Q: A tryptophan on a strand lies among the aromatic residues of this site on the target, a DUF4440 domain-containing protein.

The target's sequence: MSAPNVEIEAIEQVVATVEHSQNNELPDEFAALFRADAIWTTGGGKRLYGRDAIAAFTHQVLPGAMRETTVTFEVEHVLFIRPDVAAVKVLQTYRTPNGEEVGTPLFVMAKEDDHWHLTACQNTTVHPSPGD

The starting minibinder: NDDVDKPGEAHLSPAKRSLKRRFRRLMRIFVRTNPSAEERAALFAEHGLTEDEQDKFGLEFFAGVNTAR

A model of the two together, with the target as the first chain:
């Protein structure tokens, strides 16, 4: 059994690859992080089922999107549901010429064949509460 | 329905509301037809998108960034 620090580092490596693939507009690198049956709800609310659908969508919308924008992903918390299944809370910040846009996605990850993969990704956009 | 304004767009200028409607129409076409890179460029041109607006299209649908601000 791997020490939790080793697994957290491996999980952080996957999240770092999410960041790298988005910033460099690499749809195949991004899609490869997902398990074949993974599900993703994007920051824009698009619901995608399966790695093939995720890849096709990413190829349609990622090229050109990051020309004047960067994104950072920070792992805020890792909840091990099982030794090989984790719910990972991420702080996502897009920095655009018009300001920052913050999301707090949940990444559900599973370790298979000694590698962590994305299995479910649900984004949540942070915006001011009305009337608060 | 990509031809109507959304409730959260009432404060936007008419030009920005028109851009948002065009974004939704383009995304519907992209999903339906899965165009190549060359076909996407043609569709952007046909819908009157500048290069900056094309970048904003990707940000809006991929990342959920509100580009109308």
């Amino acid at each position: 059994m791997s020490a939790p620090n080793v697994e957290i580092e491996a999980i952080e490596q996957v999240v770092a690859t999410v960041e790298h693939s988005q910033n460099n507009e690499l749809p195949d690198e991004f899609a490869a992080l997902f398990r074949a049956d993974a599900i993703w709800t994007t920051g824009g609310g698009k619901r995608l089922y399966g790695r093939d659908a995720i890849a096709a969508f990413t190829h349609q919308v990622l090229p050109g999107a990051m020309r004047e924008t960067t994104v950072t992903f920070e792992v805020e918390h890792v909840l091990f549901i099982r030794p090989d299944v984790a719910a990972v809370k991420v702080l996502q910040t897009y920095r655009t010429p018009n300001g920052e846009e913050v999301g707090t996605p949940l990444f559900v990850m599973a370790k298979e064949d000694d590698h962590w993969h994305l299995t479910a990704c649900q984004n949540t956009t942070v915006h001011p509460s009305p009337g608060d | 329905n990509d031809d109507v304004d959304k409730p959260g767009e009432a404060h936007l200028s008419p030009a920005k509301r028109s851009l948002k409607r065009r974004f939704r129409r383009l995304m519907r076409i992209f999903v339906r037809t899965n165009p190549s890179a060359e076909e996407r460029a043609a569709l952007f041109a046909e819908h009157g998108l500048t290069e900056d607006e094309q970048d904003k299209f990707g940000l809006e649908f991929f990342a959920g960034v509100n580009t109308a601000r």

How are the binder's mutants judged?

A: Structures and binding changes alike are computed predictions, not measurements.

Q: Binder Phe61, in helix 3, grazes target Phe57 and Val61. What does tyrosine in its place do to the interaction?

A: It greatly loosens the predicted interaction. No reliable pose emerges; perhaps the added hydroxyl suits this greasy patch poorly.

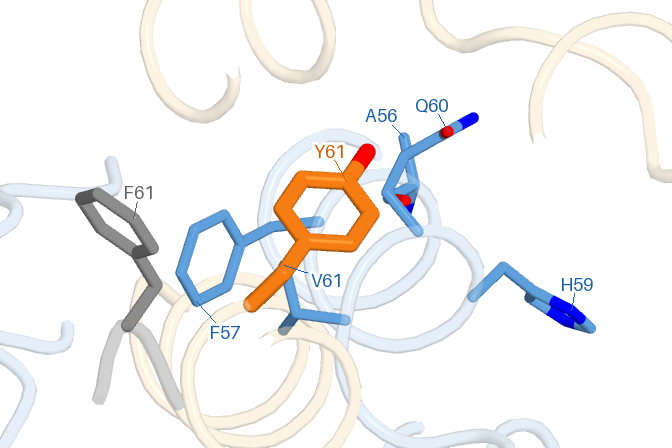
Tyrosine (orange) in place of Phe61 (gray), overlaid on the earlier pose near target Phe57 and Val61 (blue). The close-ups each come from a single predicted structure, whose polar contacts are dashed; the description keeps to bonds found in a majority of the models.

Q: Binder Asp55 salt-bridges target Arg67, while Gly58 brushes target Val61 and Ala65. What happens to affinity with asparagine in place of Asp55 and lysine in place of Gly58?

A: Predicted affinity rises, and both mutations carry forward. Asn55 rests on target Gly64. Lys58 lies against target Val61 and Ala65 and hydrogen-bonds to Pro63's backbone, plausibly filling space glycine leaves empty.

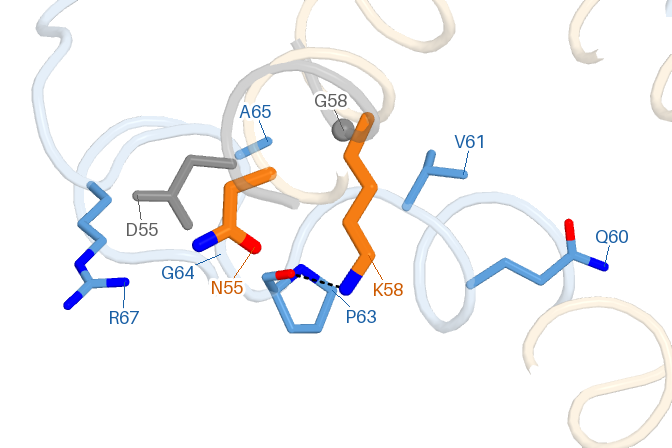
Asparagine and lysine in place of Asp55 and Gly58, near target Val61, Pro63, Gly64 and Arg67.

Q: Binder loop residue Asn66 skims target Glu101. Is aspartate in its place tolerated?

A: Yes, and modelled affinity even improves, so it stays. Its backbone hydrogen-bonds to target Glu101, which may outweigh their like charges.

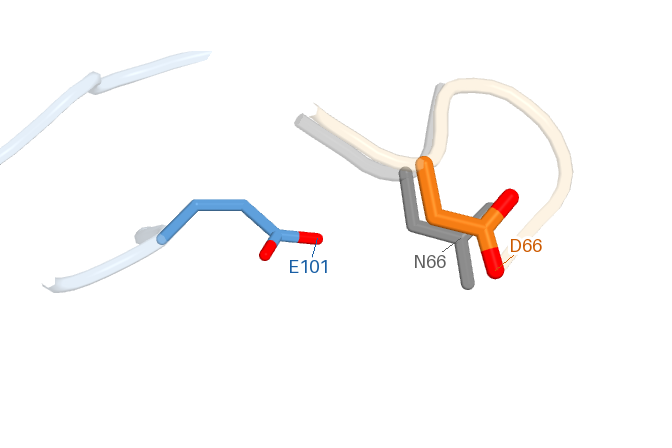
Aspartate in place of Asn66, beside target Glu101.

Q: Binder Asn55 touches target Gly64. What is the verdict on restoring aspartate in its place?

A: Unfavourable; predicted binding goes down, although binder Asp55 and Asp52 both gain salt bridges to target Arg67. Those may not repay the cost of stripping water from the charges.

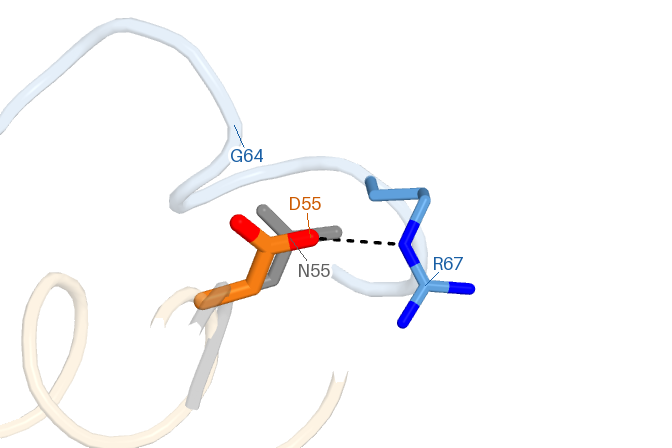
Aspartate in place of Asn55, with target Gly64 and Arg67.

Q: Binder Lys16, in helix 1, has no lasting contact, and loop residue Ala68 grazes target Asn98. What do glutamine in place of Lys16 and valine in place of Ala68 do?

A: Nothing notable; the predicted interaction holds, and neither is kept. Contacts are unchanged, suggesting both positions are peripheral.

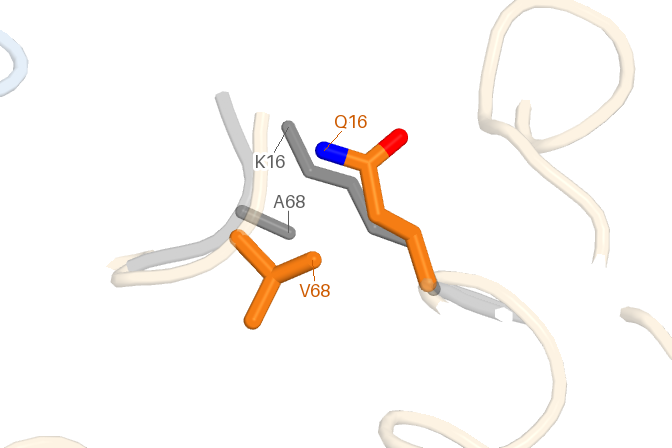
Glutamine and valine in place of Lys16 and Ala68.

Q: Binder Phe62, in helix 3, nestles against target Gln22, Trp40, Val61 and Leu62. What happens with isoleucine in its place?

A: Computed affinity falls steeply. Isoleucine reaches target Phe57 and bonds backbone to backbone with Gly43, but loses Gln22 and Trp40. This pocket apparently needs the ring's reach.

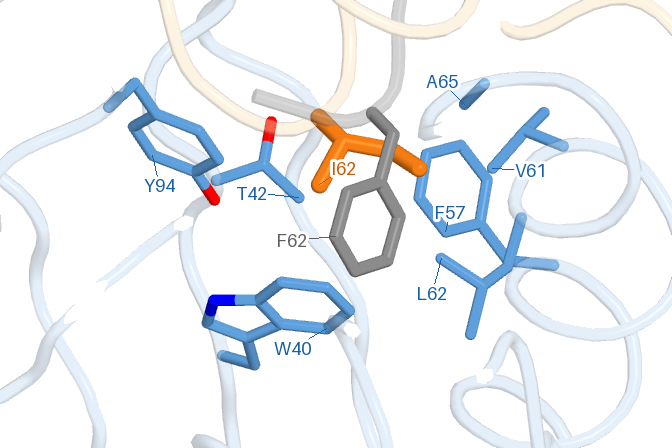
Isoleucine in place of Phe62, among target Trp40, Phe57, Val61 and Leu62.

Q: Binder Phe61 now presses on target Phe57 and Val61, while terminal Arg69 salt-bridges target Glu101 and touches Pro128. Are tyrosine in place of Phe61 and valine in place of Arg69 tolerated?

A: No, much predicted affinity is lost. Tyr61 keeps the packing, while Val69 meets target Asn98 and forfeits the salt bridge. The earlier tyrosine mutant casts suspicion on the hydroxyl, but either mutation could contribute.

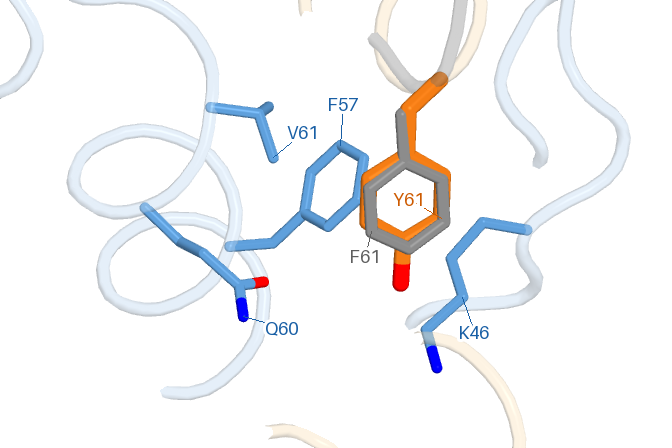
Tyrosine in place of Phe61, near target Lys46, Phe57 and Val61.

Q: Binder Val31, in helix 1, touches target Lys46, and loop residue Thr67 makes a backbone hydrogen bond to target Asn98. Your verdict on isoleucine in place of Val31 with alanine in place of Thr67?

A: Strongly unfavourable; predicted binding drops. Without a trustworthy pose, contacts cannot explain why.

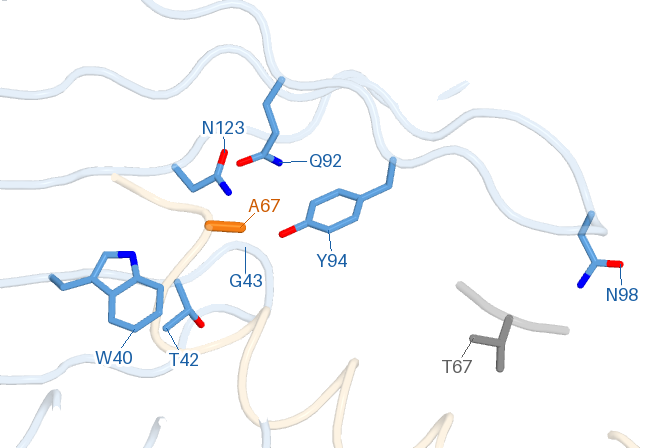
Alanine in place of Thr67, overlaid on the earlier pose, with target Tyr94 and Asn98.

Q: Binder Ala63, in helix 3, sits against target Tyr94. What does isoleucine in its place do?

A: It loosens the modelled interaction sharply. Ile63 still touches Tyr94, but binder Leu59 and Val65 lose that ring, as though the extra bulk pushes them away.

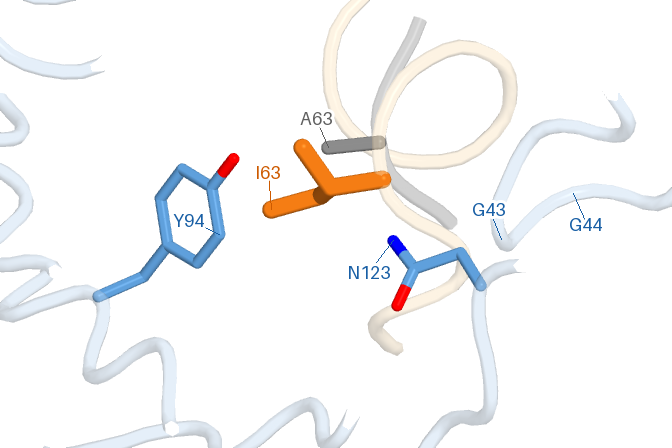
Isoleucine in place of Ala63, near target Gly43, Gly44 and Tyr94.

Q: Binder Glu60, in the same helix, hardly reaches target Gly44. What happens with serine in its place?

A: Predicted affinity falls a long way. Serine also only grazes Gly44, and contacts elsewhere come and go without explaining the loss. Serine's weaker helix preference may matter.

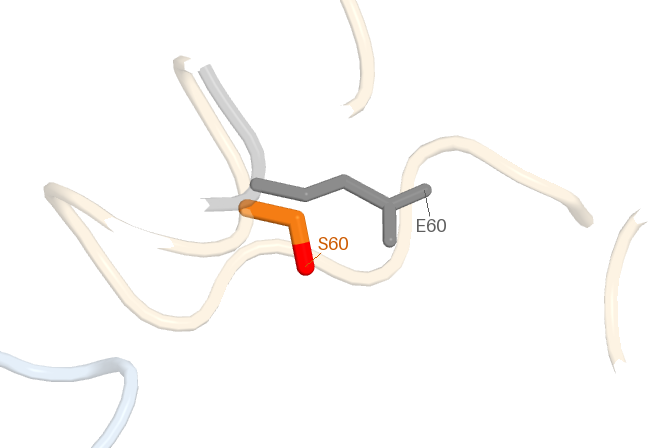
Serine in place of Glu60, with no target residue close enough to draw.

Q: Binder Arg40, in helix 2, leans on target Gln60. Is tyrosine in its place tolerated?

A: Yes, and expected affinity improves, making this the best design so far. The ring covers target Gln60 and Val61, probably a better nonpolar fit. Binder Asn34 switches its hydrogen bond from target Gln60 to Lys46, which the backbones of binder Phe30 and Thr33 also engage. Binder Asp66 loses its bond.

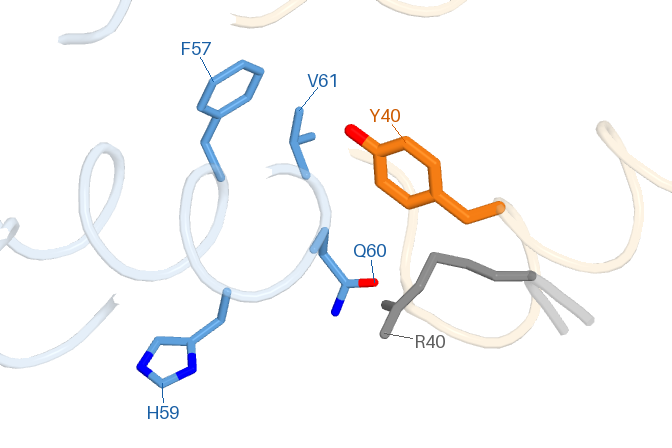
Tyrosine in place of Arg40, beside target Gln60 and Val61.

Q: Binder Phe61 now contacts target Lys46, Phe57 and Val61, with backbone bonds to Thr42 and Gly44. What is the verdict on leucine in its place?

A: Neutral; predicted binding is flat, and phenylalanine stays. Leucine retains the backbone bonds and target Phe57, so a smaller hydrophobic group seems sufficient.

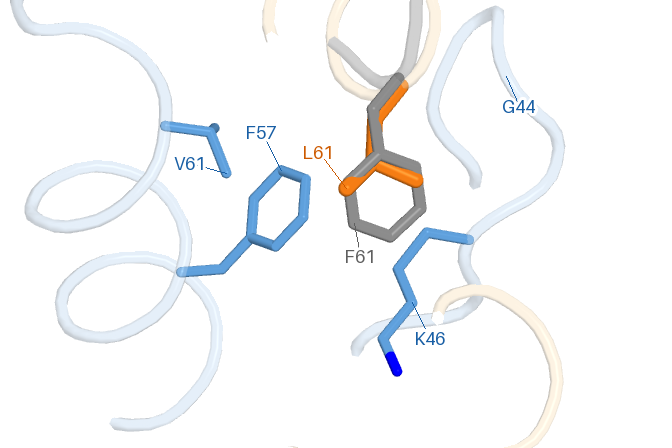
Leucine in place of Phe61, near target Gly44 and Phe57.

Q: Binder Tyr40 covers target Gln60 and Val61. What does lysine in its place do?

A: It greatly loosens the computed interaction. Lysine bonds to target Gln60's backbone, but the packing and the hydrogen bonds to target Lys46 vanish. The ring may seat this region better than a flexible, charged chain.

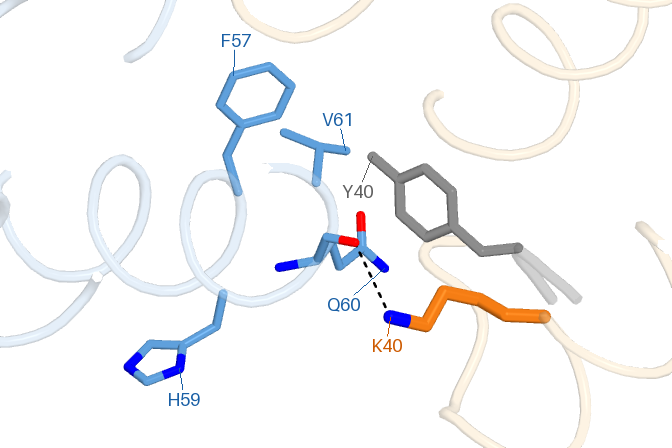
Lysine in place of Tyr40, beside target Gln60 and Val61.

Q: Binder Leu59, in helix 3, touches target Ala65, Thr69 and Tyr94; loop residue Gly64 skims target Gly43, Gly44 and Thr125. What happens with tryptophan in place of Leu59 and asparagine in place of Gly64?

A: Predicted affinity plunges. Trp59 trades target Tyr94 for Thr96 and Glu101, and Asn64 hydrogen-bonds to target Thr125, but backbone bonds to target Thr42 and Gly43 disappear. Either larger residue might displace the helix end.

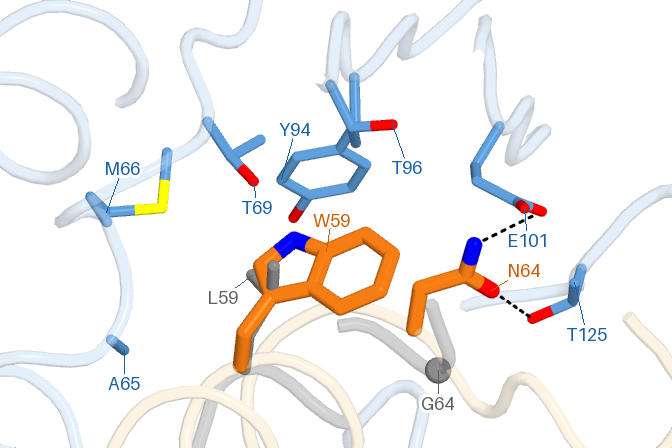
Tryptophan and asparagine in place of Leu59 and Gly64, near target Tyr94, Thr96 and Thr125.

Q: Binder Arg69 engages target Asn98 and salt-bridges Glu101. Is histidine in its place tolerated?

A: Yes, with predicted affinity about unchanged, though arginine stays. Histidine hydrogen-bonds to target Glu101, perhaps an adequate polar substitute.

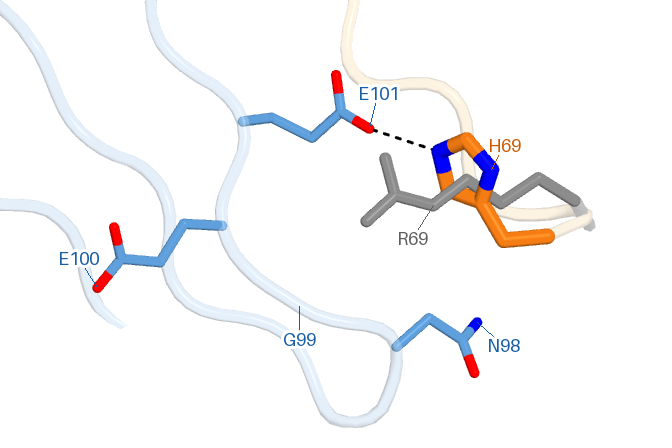
Histidine in place of Arg69, near target Asn98 and Glu101.

Q: Binder Lys58 contacts target Val61, Pro63 and Ala65, and Leu59 contacts target Ala65, Thr69 and Tyr94. Your verdict on valine in place of Lys58 with lysine in place of Leu59?

A: Very unfavourable; modelled binding goes far down, with no dependable pose. Valine cannot make lysine's side-chain hydrogen bond, and Lys59 may bury a charge, but their effects cannot be separated.

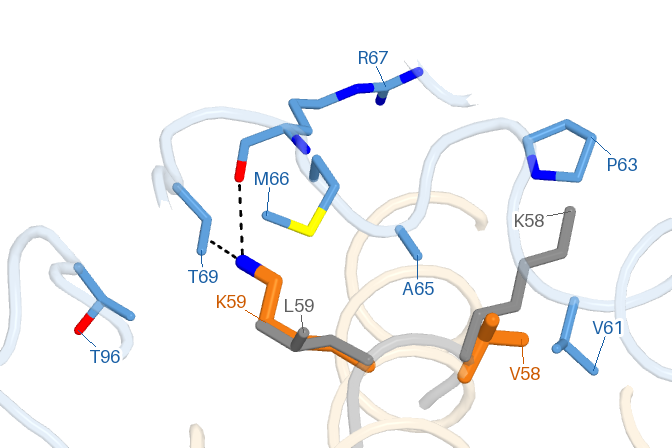
Valine and lysine in place of Lys58 and Leu59, overlaid on the earlier pose near target Pro63, Ala65 and Thr69.

Q: Binder loop residue Glu9 has no stable contact, while Phe61 still meets target Lys46, Phe57 and Val61. What do aspartate in place of Glu9 and leucine in place of Phe61 do?

A: Little; the predicted interaction holds, and neither is adopted. Contacts match the leucine-only mutant, so Asp9 appears inconsequential.

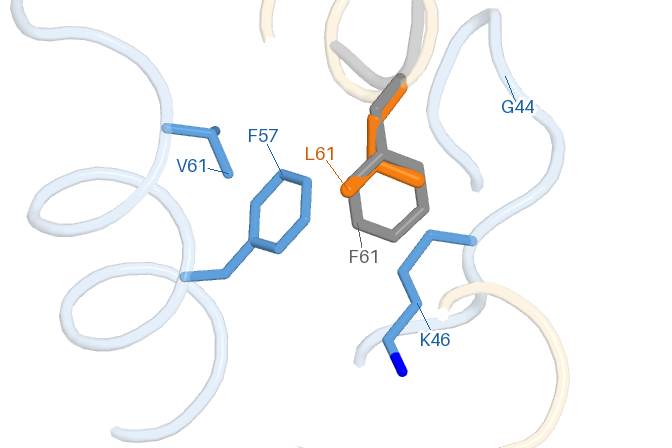
Leucine in place of Phe61, with target Lys46, Phe57 and Val61.

Q: Which design is best overall?

A: The one with Tyr40, Asn55, Lys58 and Asp66, predicted to bind far better than the start: NDDVDKPGEAHLSPAKRSLKRRFRRLMRIFVRTNPSAEEYAALFAEHGLTEDEQNKFKLEFFAGVDTAR

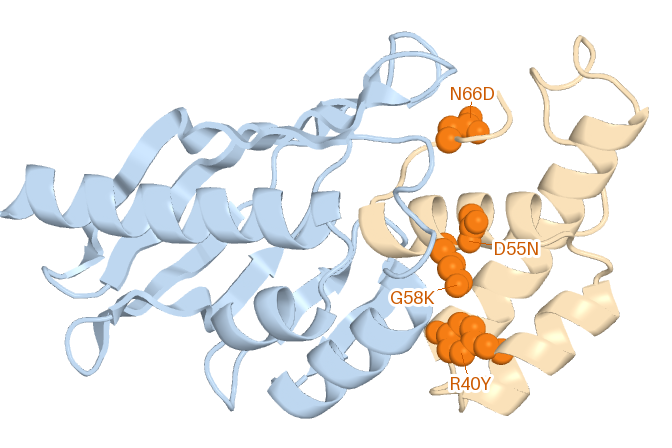
The final complex, with the target pale blue, the binder pale orange and changed side chains as orange spheres.

Q: What does this target want from a binder?

A: The predictions favour a hydrophobic face on helix 3: Phe62 reaching target Trp40, phenylalanine or leucine at 61 against target Phe57, and Leu59 and a small Ala63 against target Tyr94. Around it, they favour Tyr40 over target Gln60 and Val61, neutral Asn55 alongside Lys58, Asp66, and a hydrogen-bond donor at 69 for target Glu101. Backbone bonds to target Thr42 through Gly44 also look worth preserving.

They disfavour tyrosine at 61, isoleucine at 62 or 63, serine at 60 and lysine at 40, and they do not reward aspartate at 55 despite its salt bridge.